The target is a bacterial thioredoxin-like fold domain-containing protein, possibly a single domain of it.

Target sequence: MPRNPQFEGSVHAPEFPRDSVWLNTAKPISIRELEGKIVLLDFWTYCCINCLHVLPELKTLERKYREELVVLGVHSGKFTTEKETASIASAIDRYEIEHPVINDHDFQVWQSCGIRAWPSFTLNNPMGRIVGTHSGEGI

Starting nanobody, numbered sequentially along its chain: QVQLQESGGGLVQAGGSLRLSCAASGSVISNGYSGWYRQAPGKQRELVAVINFDRGYYADSVKGRFTISRDNAKNTVYLQMDSLRPEDTAVYYCNAYDSLFPNKKYWGQGTQVTVSS

Co-folded model of the target and the binder:
């Protein structure tokens, strides 16, 4: 991990909502359990073309940094049909997403992370602190 | 080597019922996320249902007719299919995650369901 003050973070990432529905994972995931890893949250919705263009880059990063990086999809559905868990599961299968996905249908994760647009990303350092947020394609 | 095995498929008349089973050998499957999918000839694989703990979620085409469930004691996920229609004809696949290795996702080999009119 580079020595750069901006990577030390000042705000601990909030935990995911307790009753969240998780897809593509054996169990619900907590921020506390991910300490020691770099965590990238990908805020997406499956009708968003720009969000889909990011998926190959995420897959490359996941493979390259398998031991250091955890990618989690935060599906913050734009339209009512995109908020349904079965529809999200179908998109996960179609686009061969391998990382866990949380159904953020009520935008709780979106709001707690200060997200304003699709796609967006947040990055947590291994101490669980938020070190960056980025909106738009190109990570 | 963990393998999922689907069973319970077969030929059934329209309006009939079948119960598919997805059992794991070699490991205990997680009580988290598991799913049933289907692929008809010449079509793309599509989601049928997913279960997360005790809650099932369904594709619109099967709501009210199919029920996904789990029996942790038998290490098995089920799909109860009622009021079957010819368009339900497909190979049905299940997936599940390992309880001890949460990044490990397994797929079954599939079971054929054929619904005759």
């Amino acid at each position: 991990m580079p020595r750069n003050p901006q990577f030390e973070g000042s705000v601990h990432a909030p935990e995911f909502p307790r009753d969240s529905v998780w897809l593509n994972t054996a169990k619900p995931i907590s921020i506390r359990e991910l300490e020691g890893k770099i965590v990238l949250l990908d805020f997406w919705t499956y009708c968003c073309i720009n969000c889909l263009h990011v998926l190959p880059e995420l897959k490359t990063l996941e493979r390259k940094y398998r031991e250091e990086l955890v990618v989690l999809g935060v599906h913050s559905g734009k339209f009512t049909t995109e908020k349904e868990t079965a529809s999200i599961a179908s998109a996960i299968d179609r686009y061969e997403i391998e990382h866990p996905v949380i159904n953020d249908h009520d935008f709780q994760v979106w709001q707690s992370c200060g997200i304003r647009a699709w796609p967006s990303f947040t990055l947590n350092n291994p101490m669980g602190r938020i070190v960056g947020t980025h909106s738009g394609e190109g990570i | 080597q963990v393998q999922l095995q689907e069973s319970g498929g077969g030929l059934v008349q329209a309006g009939g019922s079948l119960r598919l089973s997805c059992a794991a050998s070699g490991s205990v499957i997680s009580n988290g996320y598991s799913g049933w999918y289907r692929q008809a000839p010449g079509k793309q694989r599509e989601l049928v249902a997913v279960i997360n703990f005790d809650r099932g979620y369904y594709a619109d085409s099967v709501k009210g007719r199919f029920t996904i469930s789990r029996d942790n004691a038998k290490n098995t996920v089920y799909l109860q299919m009622d009021s079957l229609r010819p368009e339900d004809t497909a190979v049905y696949y299940c997936n599940a995650y390992d309880s001890l290795f949460p990044n490990k996702k397994y797929w079954g080999q599939g079971t054929q369901v054929t619904v005759s009119s």

Every structure and outcome here comes from prediction, and no binding has been measured.

The first trial makes the replacement Val50→Asp in the binder's CDR2, and the result is far inferior by the score. Val50 rests against the target's Ala89, on a helix, whereas the aspartate variant cannot be placed on the target with confidence. An alanine methyl offers a carboxylate nothing in return for its lost water, which probably explains the penalty. The starting design remains the incumbent, the best so far.

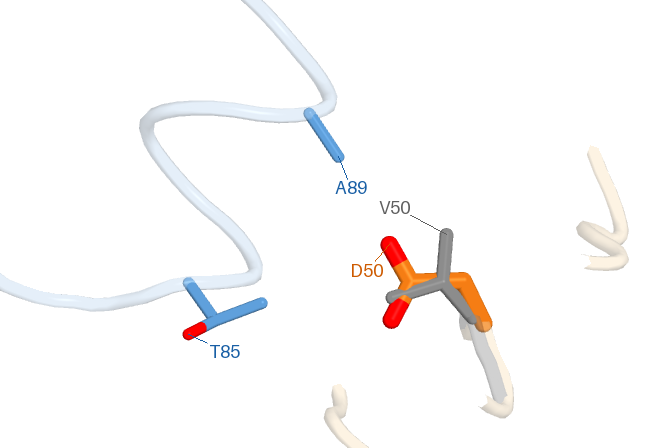
Val50→Asp is overlaid on the earlier pose near target Thr85 and Ala89, with the old side chain gray, the new one orange and the target's residues blue. Dashes in these pictures mark polar contacts in a single prediction; the text follows the consensus of the predictions, so the two can differ.

Tyr57→Asn, also in CDR2, is expected to hurt badly. The tyrosine spans the target's loop residue Val21 and its helical Thr85 and Ala86, and with asparagine no reliable complex emerges. A short, polar amide seems a poor substitute for a broad ring on this largely nonpolar patch.

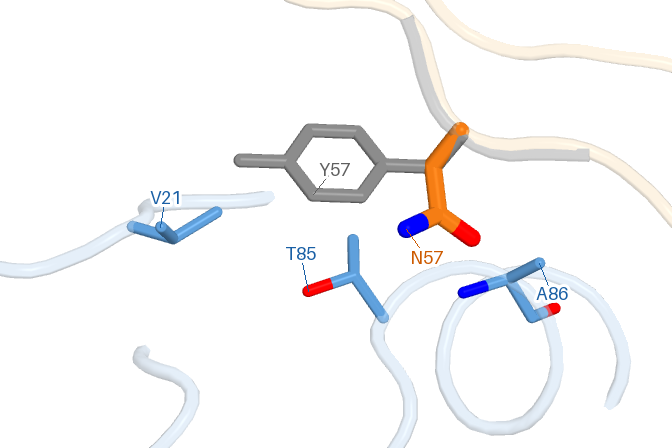
Tyr57→Asn is overlaid on the earlier pose beside target Val21, Thr85 and Ala86.

In CDR3, Tyr97→Gly comes out far inferior by the score. Tyr97 lies along the target's Asn24, Thr25 and Ala26 and hydrogen-bonds to Asn24, including its backbone. Glycine leaves the docking uncertain. It removes the ring and the hydroxyl together while loosening the main chain, so this trial cannot say which matters most.

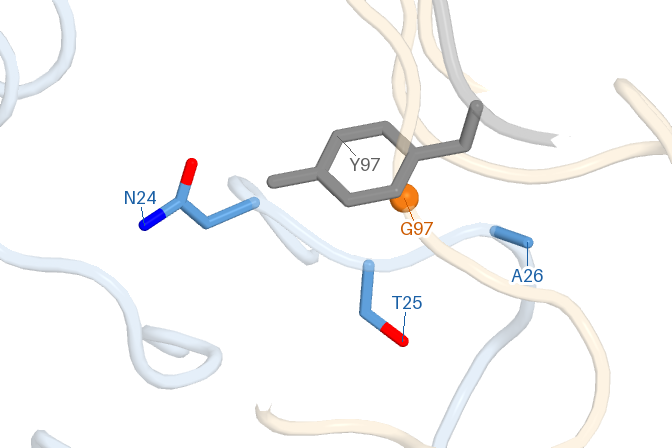
Tyr97→Gly is shown with target Asn24, Thr25 and Ala26.

Back in CDR2, Tyr57→Ile is expected to do serious harm. The ring's contacts with the target's Val21, Thr85 and Ala86 again give way to an unsettled pose. Since isoleucine is nonpolar, asparagine's polarity is unlikely to be the whole story, and the reach or flatness of the ring may be what counts.

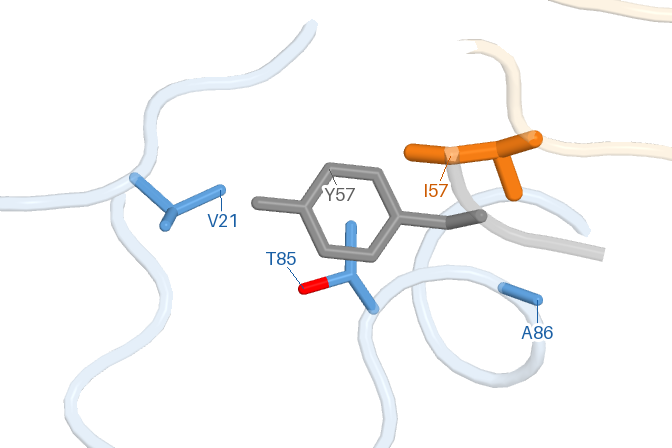
Tyr57→Ile is shown with target Val21, Thr85 and Ala86.

Next door, Tyr58→Met is superior by the score and becomes the incumbent. Either side chain only grazes the target's Ala86, so direct contact does not explain the gain. Elsewhere, the binder's Ser30 loses its packing and backbone hydrogen bond with the target's Ala26, while the binder's Asp60 no longer sits close to the target's Glu84. Relief of that repulsion between like charges could contribute.

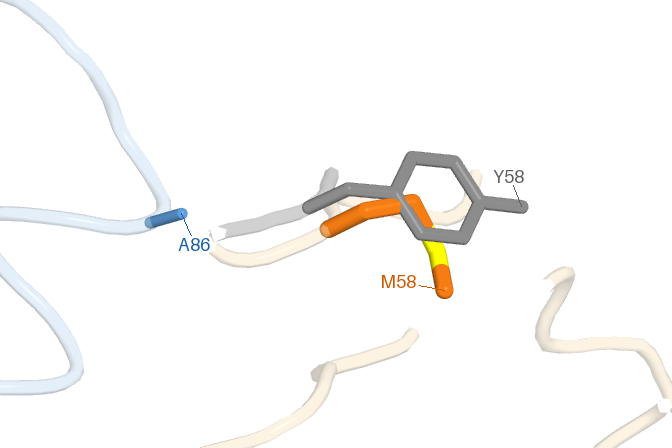
Tyr58→Met is shown with target Ala86.

The replacement Gly32→Asp, in CDR1, is expected to hurt and is not kept. Both residues just brush the target's Ala26, but the surroundings shift. The binder's Tyr33 gains contact with the target's Thr25, and its Pro102 makes a main-chain hydrogen bond with Ala26. Against that, Tyr97 loses its bond to the Asn24 backbone and Asp60 returns to the vicinity of Glu84. These losses may outweigh the gains, or the loop may simply prefer glycine's flexibility.

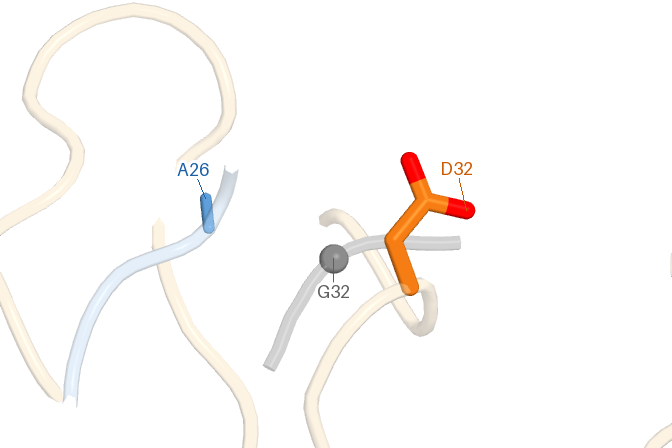
Gly32→Asp is shown with target Ala26.

With Val50→Ile, the design is far inferior by the score. Isoleucine sits on the target's Ala89 just as valine does, and the binder's Asp60 again approaches the target's Glu84. The contacts hardly account for so large a drop from one added carbon. Taken with the aspartate result, it suggests a snug site where a side chain must be both nonpolar and small.

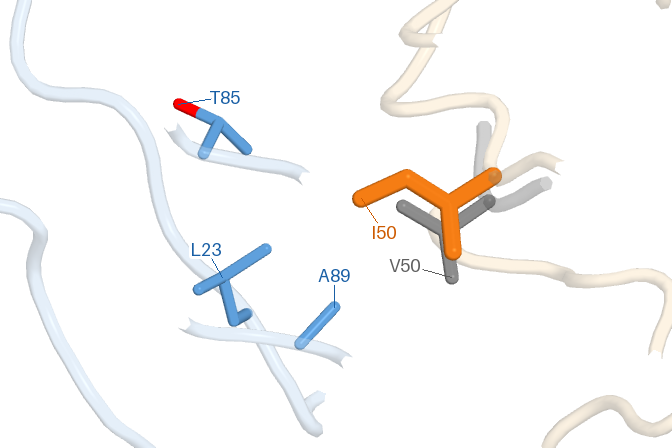
Val50→Ile is shown with target Leu23, Thr85 and Ala89.

Tyr33→Arg, in CDR1, is expected to hurt greatly. The tyrosine leans on Leu23 and Asn24 in the target's loop, while the arginine variant finds no convincing placement. Arginine has length to spare, but it is flexible and charged, and neither of those target residues supplies a countercharge.

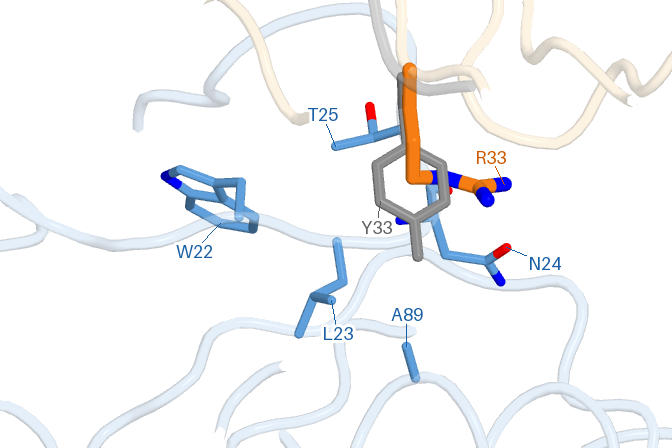
Tyr33→Arg is overlaid on the earlier pose near target Trp22, Leu23, Asn24, Thr25 and Ala89.

At the same position, Tyr33→Gln proves far inferior by the score. The packing on the target's Leu23 and Asn24 is again replaced by an uncertain complex. Glutamine is neutral, so charge cannot explain both results. More likely, neither flexible polar chain reproduces the firm surface of a ring, and Tyr33 stays.

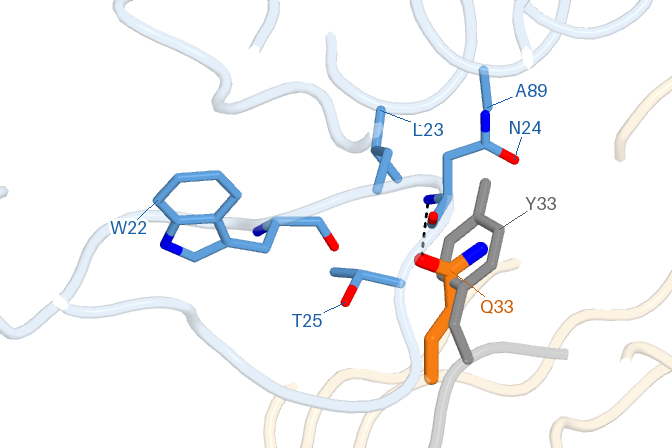
Tyr33→Gln is shown with target Trp22, Leu23, Asn24, Thr25 and Ala89.

Removing only a hydroxyl, Tyr97→Phe is expected to help, and it joins Met58 in the incumbent. Phenylalanine keeps the packing along the target's Asn24, Thr25 and Ala26 but gives up the hydrogen bonding to Asn24. Set beside glycine, this points to the ring as the useful part. A hydroxyl must shed water to enter an interface, and its bonds here may not have repaid that cost.

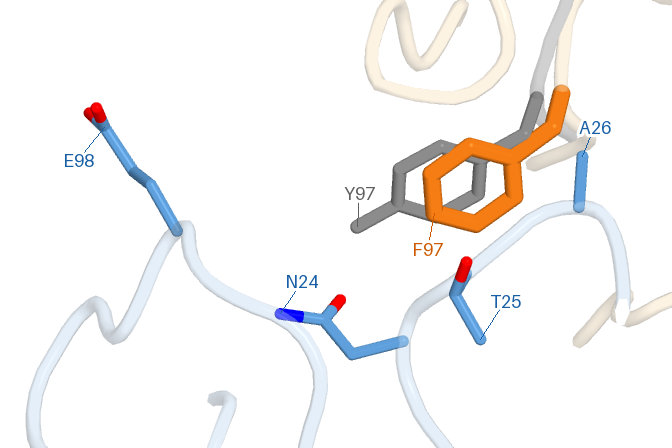
Tyr97→Phe is shown with target Asn24, Thr25, Ala26 and Glu98.

The trial of Tyr57→Leu gives a design far inferior by the score. In this incumbent the tyrosine lies on the target's Thr85 and Ala86, and with leucine the pose is no longer dependable. Leucine lacks isoleucine's branch next to the backbone yet fares badly too, strengthening the inference that this position needs a large, flat side chain.

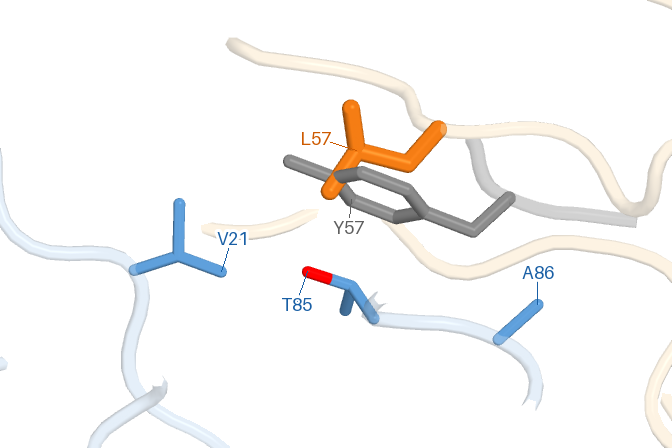
Tyr57→Leu is shown with target Val21, Thr85 and Ala86.

Further along CDR3, Asn103→Leu is expected to hurt severely. Asparagine makes only glancing contact with the target's Pro100, whereas leucine packs against it and Thr25. The binder's Gly32 and Tyr33 also gain main-chain hydrogen bonds to the target's Ala26 and Thr25, respectively, but its Lys105 loses a hydrogen bond to Asn24. That loss, or a change in the shape of CDR3, may be responsible, though the contacts leave the size of the setback unexplained. Asn103 is retained.

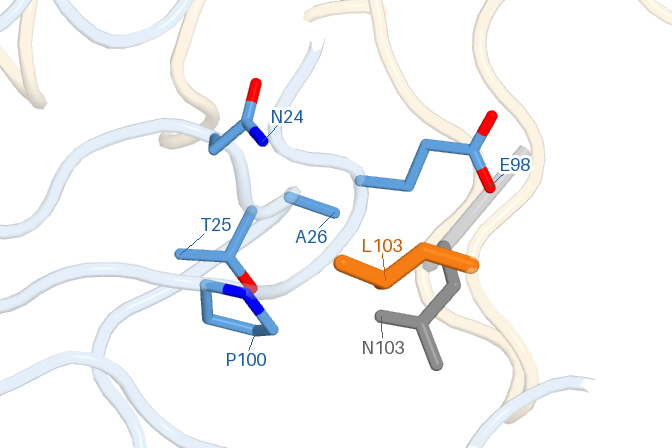
Asn103→Leu is shown with target Asn24, Thr25, Ala26, Glu98 and Pro100.

In CDR2, Asn52→Tyr is superior by the score and is carried forward with Met58 and Phe97. Asn52 bonded to the backbone of the target's Trp22 in the starting design, but by now it only skims Val21 and Trp22. Tyrosine settles against both, and the binder's Ser30 recovers its packing and hydrogen bond with the target's Ala26. The larger ring plausibly covers loop surface that asparagine left underused.

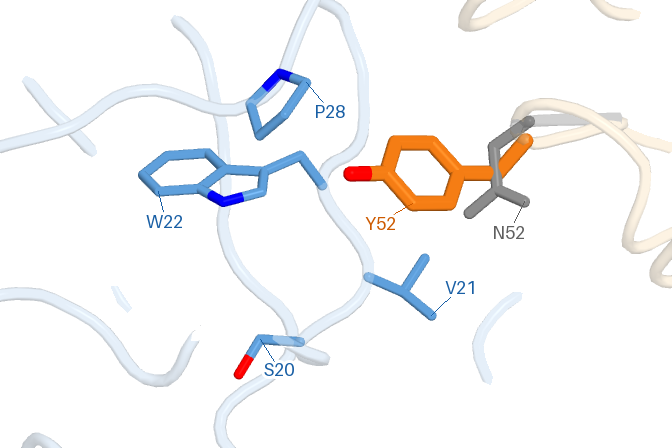
Asn52→Tyr is shown with target Ser20, Val21, Trp22 and Pro28.

Arg55→Lys, in the same loop, is expected to make little difference, so the incumbent stands. Arginine lightly touches the target's Asp19, Ser20 and Val21, and lysine holds no lasting contact. Those fringe contacts therefore seem dispensable, at least when the positive charge is preserved.

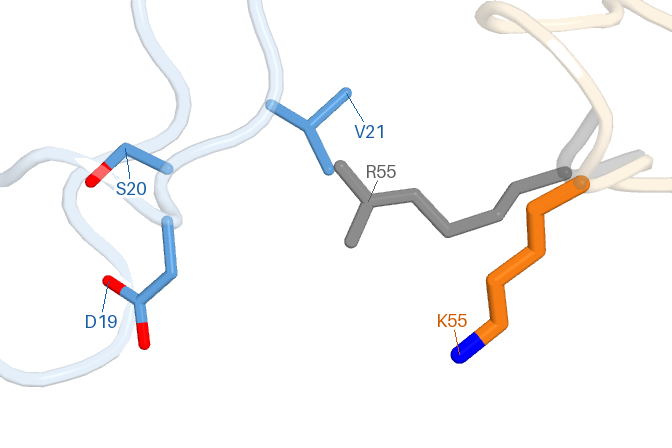
Arg55→Lys is shown with target Asp19, Ser20 and Val21.

For Arg55→Pro, the outcome is far inferior by the score. Like lysine, proline has no persistent contact with the target, but here the binder's Ser30 also lets go of the target's Ala26. Because lysine is tolerated, losing arginine's light contacts is an unlikely cause. Proline may distort the CDR2 turn, or the missing charge near the target's Asp19 may matter.

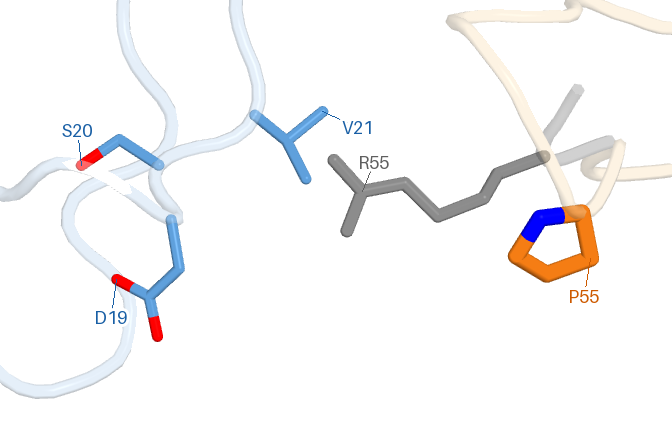
Arg55→Pro is shown with target Asp19, Ser20 and Val21.

Returning to CDR3, Phe97→Leu is expected to hurt. Leucine still packs on the target's Asn24 and Thr25 but no longer on Ala26. The binder's Ser30 also loses Ala26, and a new contact between its Phe53 and the target's Lys27 does not compensate. Across glycine, leucine, tyrosine and phenylalanine, the best fit appears to be a full-sized ring without a polar tip.

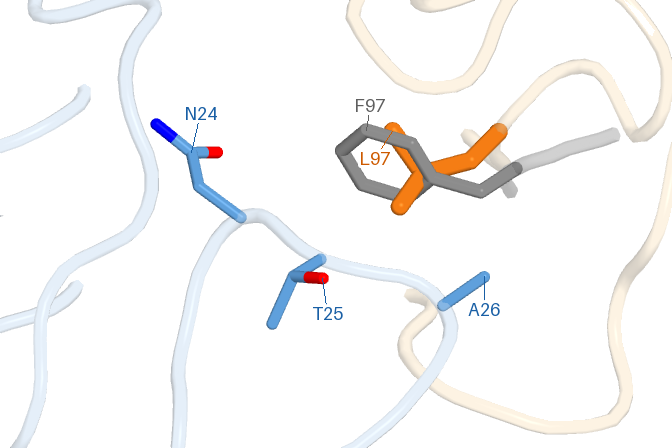
Phe97→Leu is shown with target Asn24, Thr25 and Ala26.

In CDR1, Ser30→Asn is about level by the score and is not adopted. Serine's packing and hydrogen bond with the target's Ala26 disappear, with no regular contact from asparagine, while the binder's Asn103 moves onto the target's Pro100. The Ser30 contact thus looks optional, and its loss alone probably does not explain the proline and leucine results.

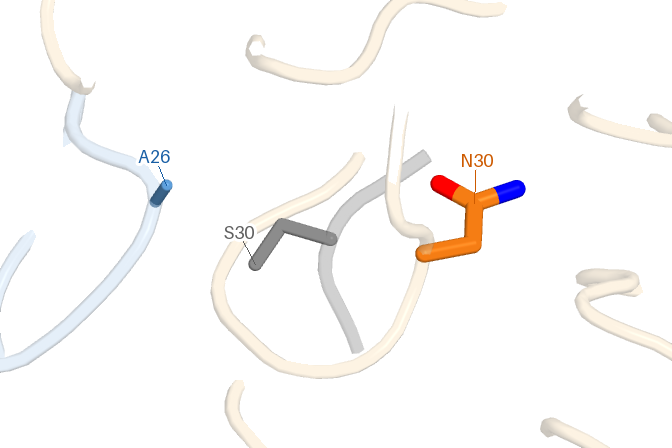
Ser30→Asn is shown with target Ala26.

The replacement Tyr52→Phe is expected to hurt, so tyrosine stays. Phenylalanine keeps the packing on the target's Val21 and Trp22 and adds Pro28, so the contacts offer no clear reason. The hydroxyl may favor a better ring position or interact with surrounding water. The same chemical change that helps at position 97 has the opposite effect here.

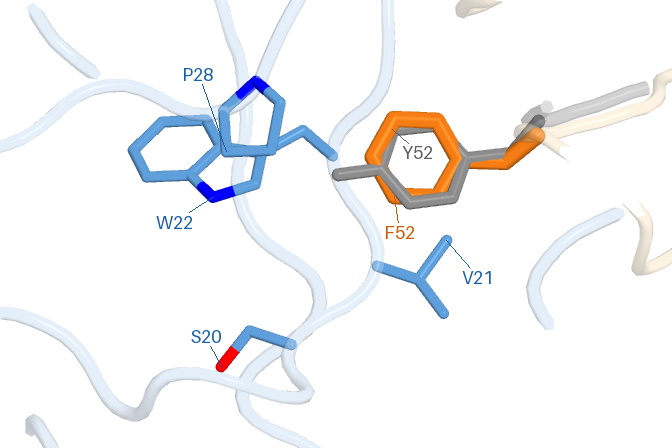
Tyr52→Phe is shown with target Ser20, Val21, Trp22 and Pro28.

The best design overall combines Tyr58→Met, Tyr97→Phe and Asn52→Tyr. It is far superior to the start by the score, and its interface is predicted with confidence.

Final sequence: QVQLQESGGGLVQAGGSLRLSCAASGSVISNGYSGWYRQAPGKQRELVAVIYFDRGYMADSVKGRFTISRDNAKNTVYLQMDSLRPEDTAVYYCNAFDSLFPNKKYWGQGTQVTVSS

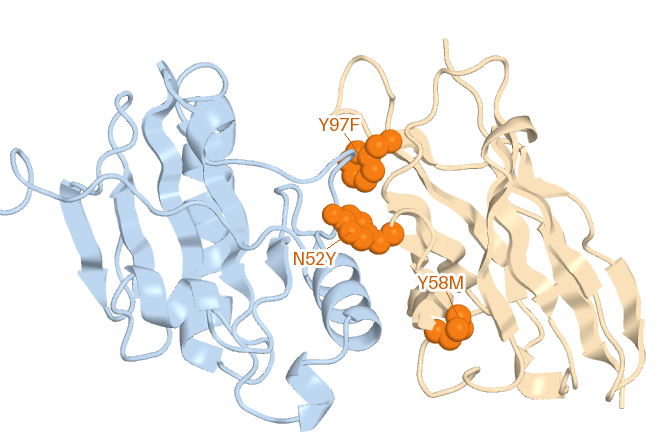
The whole final complex has the target in pale blue and the binder in pale orange, with side chains that differ from the start as orange spheres.

The predictions favor a binder that lays aromatic rings along the target's loop from Val21 to Pro28. The binder's Tyr33 covers Leu23 and Asn24, its Tyr52 covers Val21 and Trp22, and its Phe97 runs from Asn24 to Ala26. Tyr57 bridges from the target's Val21 to the helix at Thr85. Tyrosine is the preferred ring at 52 and phenylalanine at 97, while none of the nonaromatic side chains tried can stand in at 33 or 57.

On the helix, the modelled preference is for small, nonpolar Val50 against the target's Ala89, with methionine favored over tyrosine at the binder's peripheral position 58. The framework contributes too: Leu47 rests on the target's Ala86, Ala89 and Ser90, and Tyr37 packs on the target's Asp93, which forms a salt bridge with the binder's Arg45. These framework residues were never varied, nor were Phe53 on the target's Pro28 and Lys105 at its Asn24, so their importance is untested.

The computed results argue against acidic or bulkier residues at binder position 50, and against aspartate at 32, proline at 55 and leucine at 103, while allowing asparagine at 30 and lysine at 55. They also suggest keeping the binder's Asp60 away from the target's Glu84. Above all, they favor well-fitted rings on the loop and a compact side chain against the helix, with extra contacts or hydrogen bonds no guarantee of a better design.